# Editing an antibody Fv against a bacterial glycoside hydrolase family protein

Target, a bacterial glycoside hydrolase family protein: MLSKKLVRYANSAVSCIYVPISAKMLASFIDFNYNVGEYRFCHSSTVELLNKREYEAACEGMRKYTLSG

Starting antibody Fv: VH: EVHLQQSGPELVKPGASVKMSCKTSGYTFTRHFMHWMKQSHGKSLEWIGGINPSSGYTTYNQKFKVRATLTVGRSSSTAYMDLRSLTSEDSAVYYCVRADGYNPRTFDVWGAGTTVTVSS VL: DIVLTQSPGSLTVSLGQRATISCRASESVKRVFLNFMHWYQQKPGQSPKLLIYRASELQFGIPARFNGSGSGTDFALTINPVEADDVATYFCQQTGNMQRTFGGGTKLEIK

Structure prediction before any mutation:
Amino acid sequence: MLSKKLVRYANSAVSCIYVPISAKMLASFIDFNYNVGEYRFCHSSTVELLNKREYEAACEGMRKYTLSG
Amino acid sequence: EVHLQQSGPELVKPGASVKMSCKTSGYTFTRHFMHWMKQSHGKSLEWIGGINPSSGYTTYNQKFKVRATLTVGRSSSTAYMDLRSLTSEDSAVYYCVRADGYNPRTFDVWGAGTTVTVSS
Amino acid sequence: DIVLTQSPGSLTVSLGQRATISCRASESVKRVFLNFMHWYQQKPGQSPKLLIYRASELQFGIPARFNGSGSGTDFALTINPVEADDVATYFCQQTGNMQRTFGGGTKLEIK
């Protein structure tokens, strides 16, 4: 059974990701979304890069954001 | 009250460019994506593109990517669209449209539109 | 491309009756748990107004007589009861992919 938190953050993550991503990558971005919050996630440079299909740059941006916060 | 004030009507000749504006008020300009839509007379709507006012990041419908440029003036809380190489098929009403901050796939506030007429 | 087909193209109803407008997507617009289909009302001479987002969520300030339903590829907007103020063209829009396609519209008239 999926938790209400998992469902919430999965839904909000897919609300702003327009490109195909693997299940592993989606899980990482759901975790990132949970940690930084839905607003910051959807307006982040990480998601902007992801939506350009710049997967490596998006993952690097996620690491940088996590280290700075 | 959230308001999107669009610039007035444009009458232009084929081949010209037009730059239209969308001045916003009643909310924090940089916290919402801004999008542009085209509606030809008696027809449905088409998405042209969107811009993140905070970063300047843009996305475009491939149909418009070559001829449309979206920009913002953050200090004036204004979004702009420059549409180039106009033809009679570009005669339409153009809307600026705000995306919801938490649900950015949802377009919650629309401007009144800018009518562009390309003379034949 | 995700193509949206609205039906009917126009609809004439009596005041107080039910109006139902359908929108079919050529591909699913459901992403994980959410359906990215939206409904707009456009009255003559006005810009579109958001009615329903994510298939079934009522936008703030919209009367409860507007109801959205459906999932995946098949969606409907129901207006019950229809009032005189509802004379307008109604559009569906998908945001399941970057194209953000609109349906062709359905004109609602009162007889």

The site under study is largely helical. It takes in target residues between V7 and C16, an adjoining loop containing I17, Y18, V19 and I21, and further helical positions at L26 and between E38 and K52. Binder residues are marked VH or VL and numbered sequentially along each chain, not by an antibody numbering scheme.

All structures and binding effects here are computed, and only experiment could confirm them. Each round edits the incumbent, the best design so far, and is judged against it.

## Loops of VH and VL

Round 1 makes VH N52Y in CDR-H2. The starting Fv has no reliably modelled position on the target, so the asparagine has no assignable partners. Relative to the incumbent, the edit makes the Fv a poorer predicted binder. The variant cannot be placed reliably either, leaving the loss unexplained, and the edit is dropped.

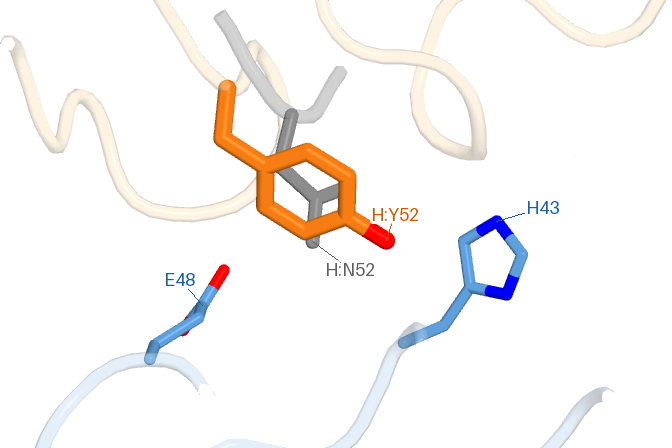
VH N52Y is shown with the old side chain in gray, the new one in orange, and target H43 and E48 in blue. The close-ups each come from a single predicted structure, whose polar contacts are dashed; a bond that most other predictions lack is treated as absent in the text.

Round 2 tries VL F33V in CDR-L1, where the phenylalanine's contacts are likewise unknown. In silico, this looks like a downgrade. Valine offers less nonpolar surface, but with the binding geometry still uncertain, that is only a possible cause. VL F33 stays.

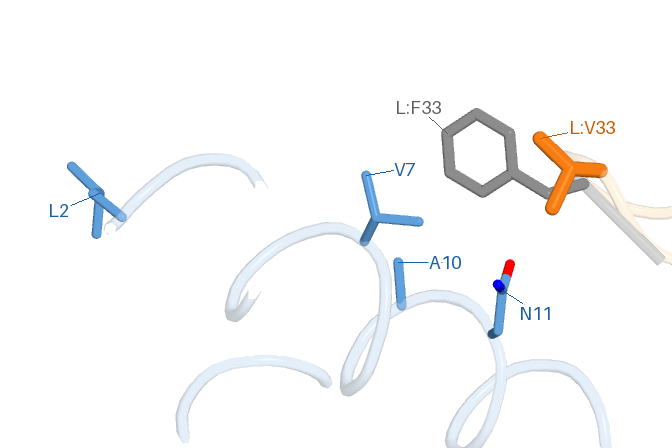
VL F33V is shown with target L2, V7, A10 and N11.

Round 3 pairs VH P104R and R105G in CDR-H3, neither at a position with established contacts. With both in place, predicted binding falls. No dependable pose emerges. Removing proline and adding glycine could loosen the loop, although the two effects cannot be separated. Neither edit is kept.

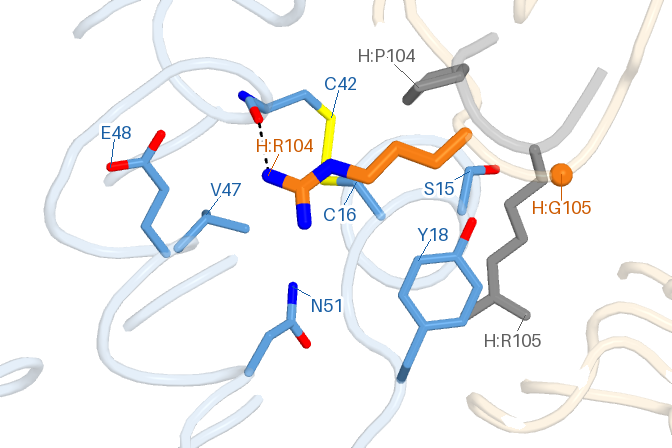
VH P104R and R105G are shown with target residues including S15, C16, Y18 and C42.

Round 4 replaces a small CDR-H2 hydroxyl, also without known partners, through VH S55F. The edit is computed to destabilize the complex. Placement remains too uncertain to say why, and the starting Fv is still the incumbent.

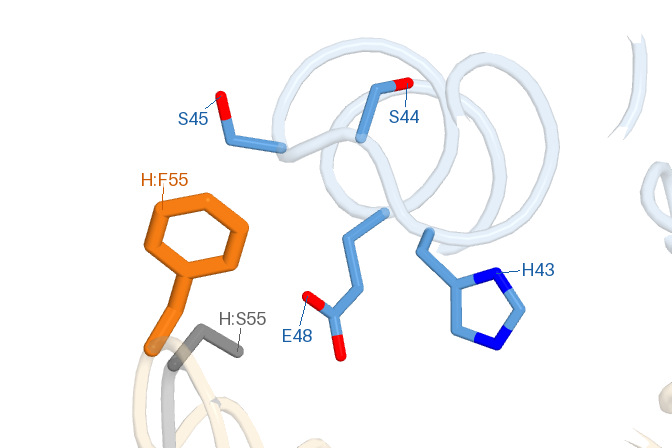
VH S55F is shown with target H43, S44, S45 and E48.

Round 5 combines VH Y57K in CDR-H2 with VL N97T in CDR-L3, again without trustworthy contacts for the old residues. The variant is predicted to engage the target more strongly than the incumbent does, and both edits are carried forward. The Fv now has a credible pose. VH K57 lies against target E48 and forms a salt bridge with it, despite the like charge of target K52 nearby, while VL T97 grazes target Y18. The charge pair plausibly helps locate the binder, but this round isolates neither edit.

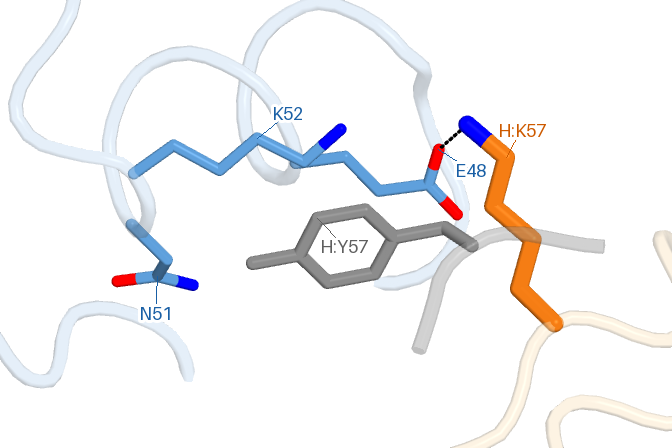
VH Y57K is shown with target E48, N51 and K52.

## CDR-L1 and CDR-H3

Round 6 makes VL R31Y and F33Y. The arginine only brushes target V14, and the phenylalanine rests on target A10, N11 and V14. Together the edits yield a better predicted binder, which becomes the incumbent.

VL Y31 spreads across target V14, I17, Y18 and V19 and hydrogen-bonds to the V19 backbone. VL Y33 keeps the earlier packing and adds hydrogen bonds to the backbone of target A10 and N11 and to the N11 side chain. Elsewhere, VH F33 gains packing on target C42, and VH N52 bonds to the target H43 backbone. Tyrosine probably suits this surface because its ring covers nonpolar groups while its hydroxyl can satisfy exposed polar ones, though the credit belongs to the pair.

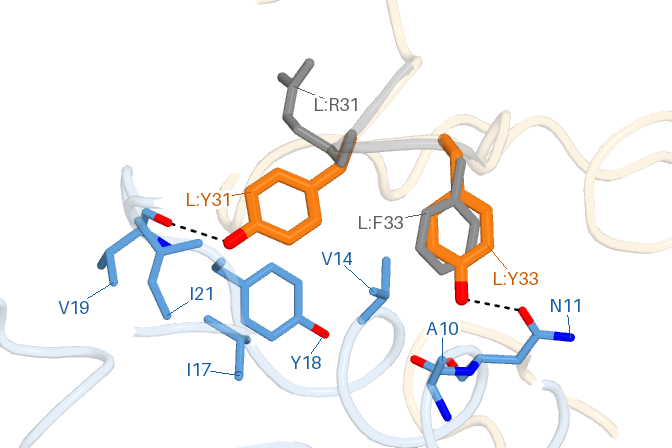
VL R31Y and F33Y are shown with target A10, N11, V14, I17, Y18 and V19.

Round 7 introduces VH Y102K in CDR-H3, where the tyrosine lies against target E38 and Y39. Computationally, this looks like an upgrade, and it is retained. Lysine still packs on both residues and adds a salt bridge to E38. Its long aliphatic stem appears to stand in for the ring, and the new attraction seems to outweigh any repulsion from nearby target R8.

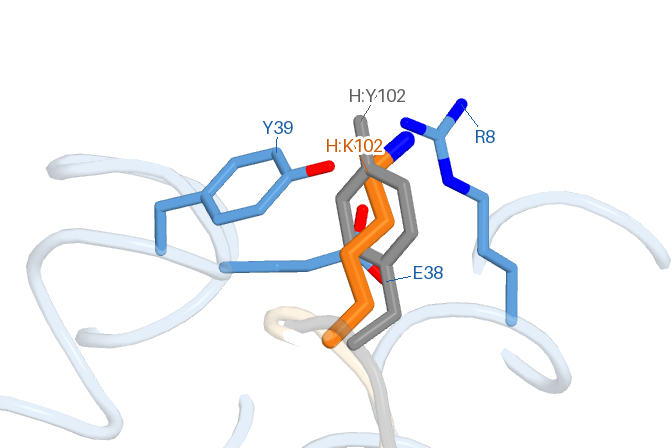
VH Y102K is shown with target R8, E38 and Y39.

Round 8 applies VL Y31R and Y33F, restoring the starting residues. The tyrosines currently cover target A10, V14 and the I17 to V19 loop, with hydrogen bonds to A10, N11 and V19. With the reversions in place, modelled binding falls. Arginine retains only a glancing contact with V14, and phenylalanine packs on A10, N11 and V14 without the hydrogen bonds. This supports the reading of round 6, still without ranking the two tyrosines, and both remain.

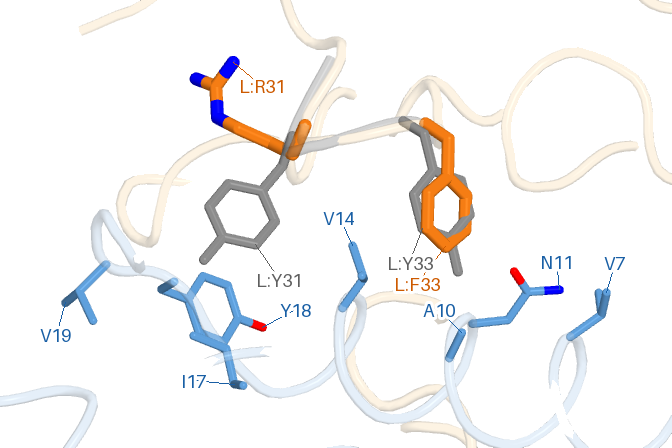
VL Y31R and Y33F are shown with target residues including A10, N11, V14, Y18 and V19.

## CDR-L2 and the surface around target S15

Round 9 reverses a charge in CDR-L2 with VL E57K. The glutamate makes no persistent contact with the target. The edit leaves the predicted stability of the complex essentially unchanged. Lysine finds no lasting partner either, so charge here probably matters little, and the incumbent stands.

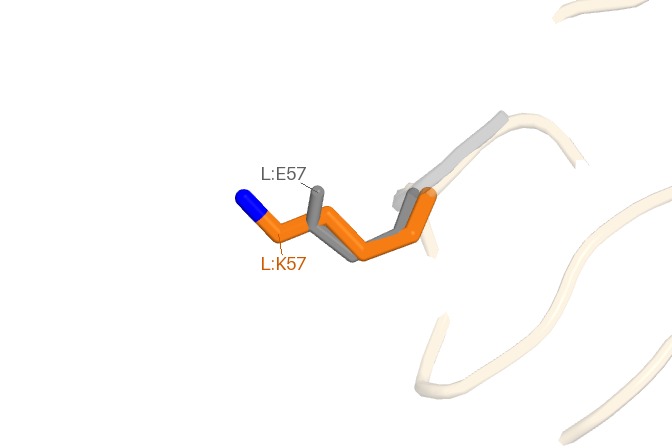
VL E57K is shown with no target residue near enough to draw.

Round 10 tests VL F36L in CDR-L1, where the ring sits against target V14 and S15. The variant is predicted to engage the target far less strongly than the incumbent does. Leucine holds no consistent contact, and new packing of VH K57 on target K52 does not compensate. Nonpolar character alone is apparently insufficient, and the ring's reach and flat face are likely needed. VL F36 is kept.

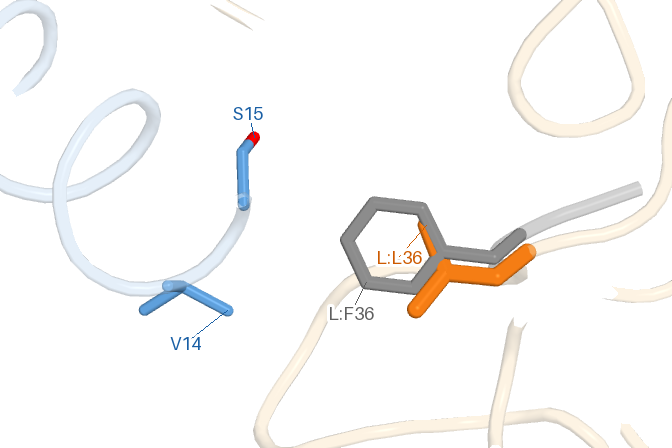
VL F36L is shown with target V14 and S15.

Round 11 makes VH N103D in CDR-H3, where asparagine both touches and hydrogen-bonds to target S15. Relative to the incumbent, this gives a better predicted binder, and the edit is adopted. Aspartate preserves both interactions, while the backbone of neighbouring VH K102 gains a hydrogen bond to target S12. A carboxylate may accept the serine's hydrogen bond more strongly without adding bulk, perhaps seating the loop better.

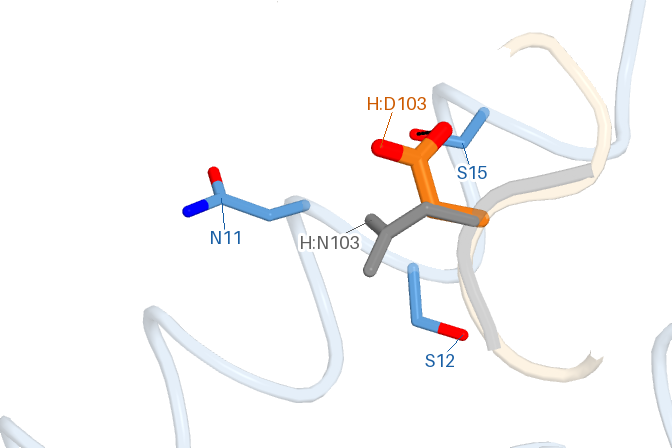
VH N103D is shown with target N11, S12 and S15.

Round 12 tries VL L34D in CDR-L1, where leucine packs against target N11 and V14. In the model, this looks like a downgrade, so leucine stays. Aspartate only skims those residues. VH D103 also loses its hydrogen bond to target S15, and the VH K102 backbone switches from target S12 to S15. A charge beside valine is probably a poor substitute for nonpolar packing, and the disturbance appears to spread to CDR-H3.

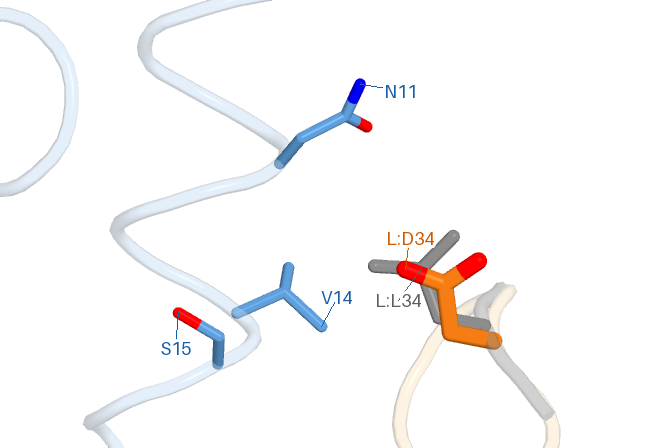
VL L34D is shown with target N11, V14 and S15.

## CDR-H1, CDR-H3 and CDR-L3

Round 13 makes VH H32K in CDR-H1, where histidine lightly touches target Y39 and H43. With lysine in place, predicted binding falls sharply, and the edit is discarded. Lysine keeps only a faint contact with H43. VH F33 loses its packing on target C42 and its backbone hydrogen bond to target H43, and VH N52 loses its bond to the H43 backbone. The histidine may therefore matter mainly by positioning its neighbours.

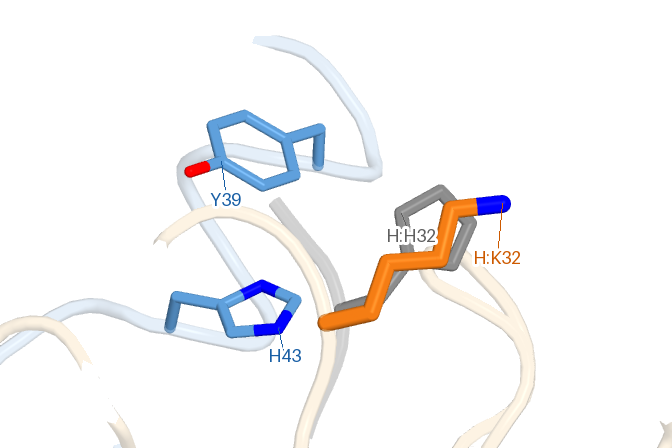
VH H32K is shown with target Y39 and H43.

Round 14 combines VH H32V with VH K102A. The histidine grazes target Y39 and H43, while the lysine packs on target E38 and Y39, pairs with E38, lies near R8 and bonds to S12 through its backbone. The pair is computed to destabilize the complex, and neither edit is kept. Valine just reaches H43. Alanine retains the S12 bond and contact with E38 and escapes R8, but gives up the salt bridge and Y39 packing. Those losses could explain the decline, although valine may contribute too.

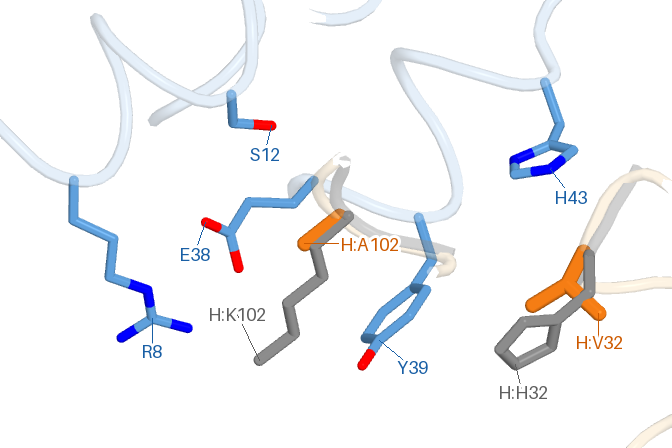
VH H32V and K102A are shown with target R8, S12, E38, Y39 and H43.

Round 15 tests VL T97S in CDR-L3, where threonine makes marginal contact with target Y18. The variant is predicted to engage the target about as strongly as the incumbent does. Serine touches Y18 just as lightly, and VH N52 gains packing on target H43 without evident benefit. The threonine methyl seems dispensable, but the incumbent is not displaced.

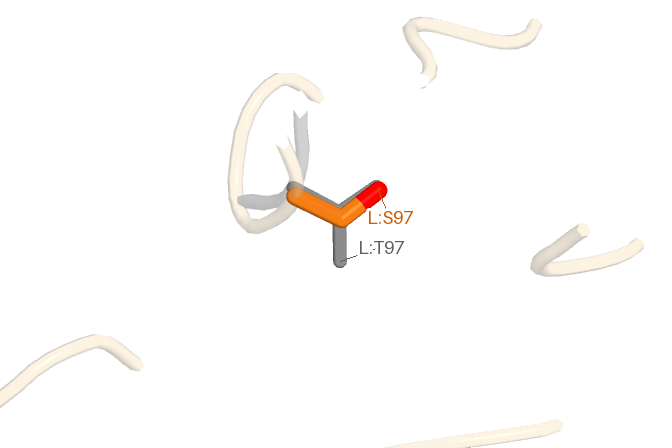
VL T97S is shown with no target residue close enough to appear.

## The assembled interface

The best design is that of round 11, carrying VH Y57K, Y102K and N103D with VL R31Y, F33Y and N97T. It is predicted to bind far better than the start, through a confidently modelled interface.

Final Fv: VH: EVHLQQSGPELVKPGASVKMSCKTSGYTFTRHFMHWMKQSHGKSLEWIGGINPSSGKTTYNQKFKVRATLTVGRSSSTAYMDLRSLTSEDSAVYYCVRADGKDPRTFDVWGAGTTVTVSS VL: DIVLTQSPGSLTVSLGQRATISCRASESVKYVYLNFMHWYQQKPGQSPKLLIYRASELQFGIPARFNGSGSGTDFALTINPVEADDVATYFCQQTGTMQRTFGGGTKLEIK

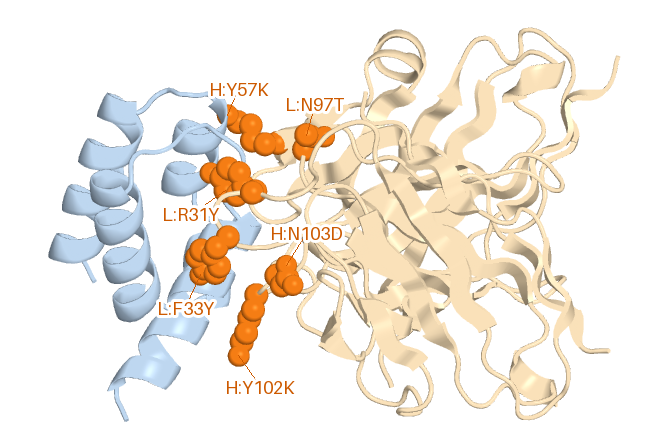
The final complex shows the target in pale blue, the binder in pale orange, and side chains that differ from the start as orange spheres.

The predictions favor aromatic and aliphatic cover around target V14. In CDR-L1, this means tyrosines at VL 31 and 33 that can also bond to the target backbone, phenylalanine at VL 36 and leucine at VL 34, with VL V32 reaching target L26. VL M98 packs on target Y18, and VL R100 hydrogen-bonds to it.

In CDR-H3, they favor a long, positive side chain at VH 102 for target E38 and Y39, and a short, acidic hydrogen-bond acceptor at VH 103 for target S15. VH P104 packs on target S15, C16 and C42, while VH R105 bonds to the target backbone at V14, S15 and I17. Around target H43, the model relies on VH R31, F33 and N52, apparently supported by VH H32. Target E48 takes hydrogen bonds from VH N52 and S55 and packing from VH K57, whose salt bridge is not evident in the final model.

The predictions argue most strongly against leucine at VL 36 and lysine at VH 32. They also disfavor aspartate at VL 34, valine at VL 33, aromatic replacements for VH N52 or S55, and the joint replacement of VH P104 and R105 by arginine and glycine. VL 57 and VL 97 appear tolerant of the small set of changes tested there on the bound design.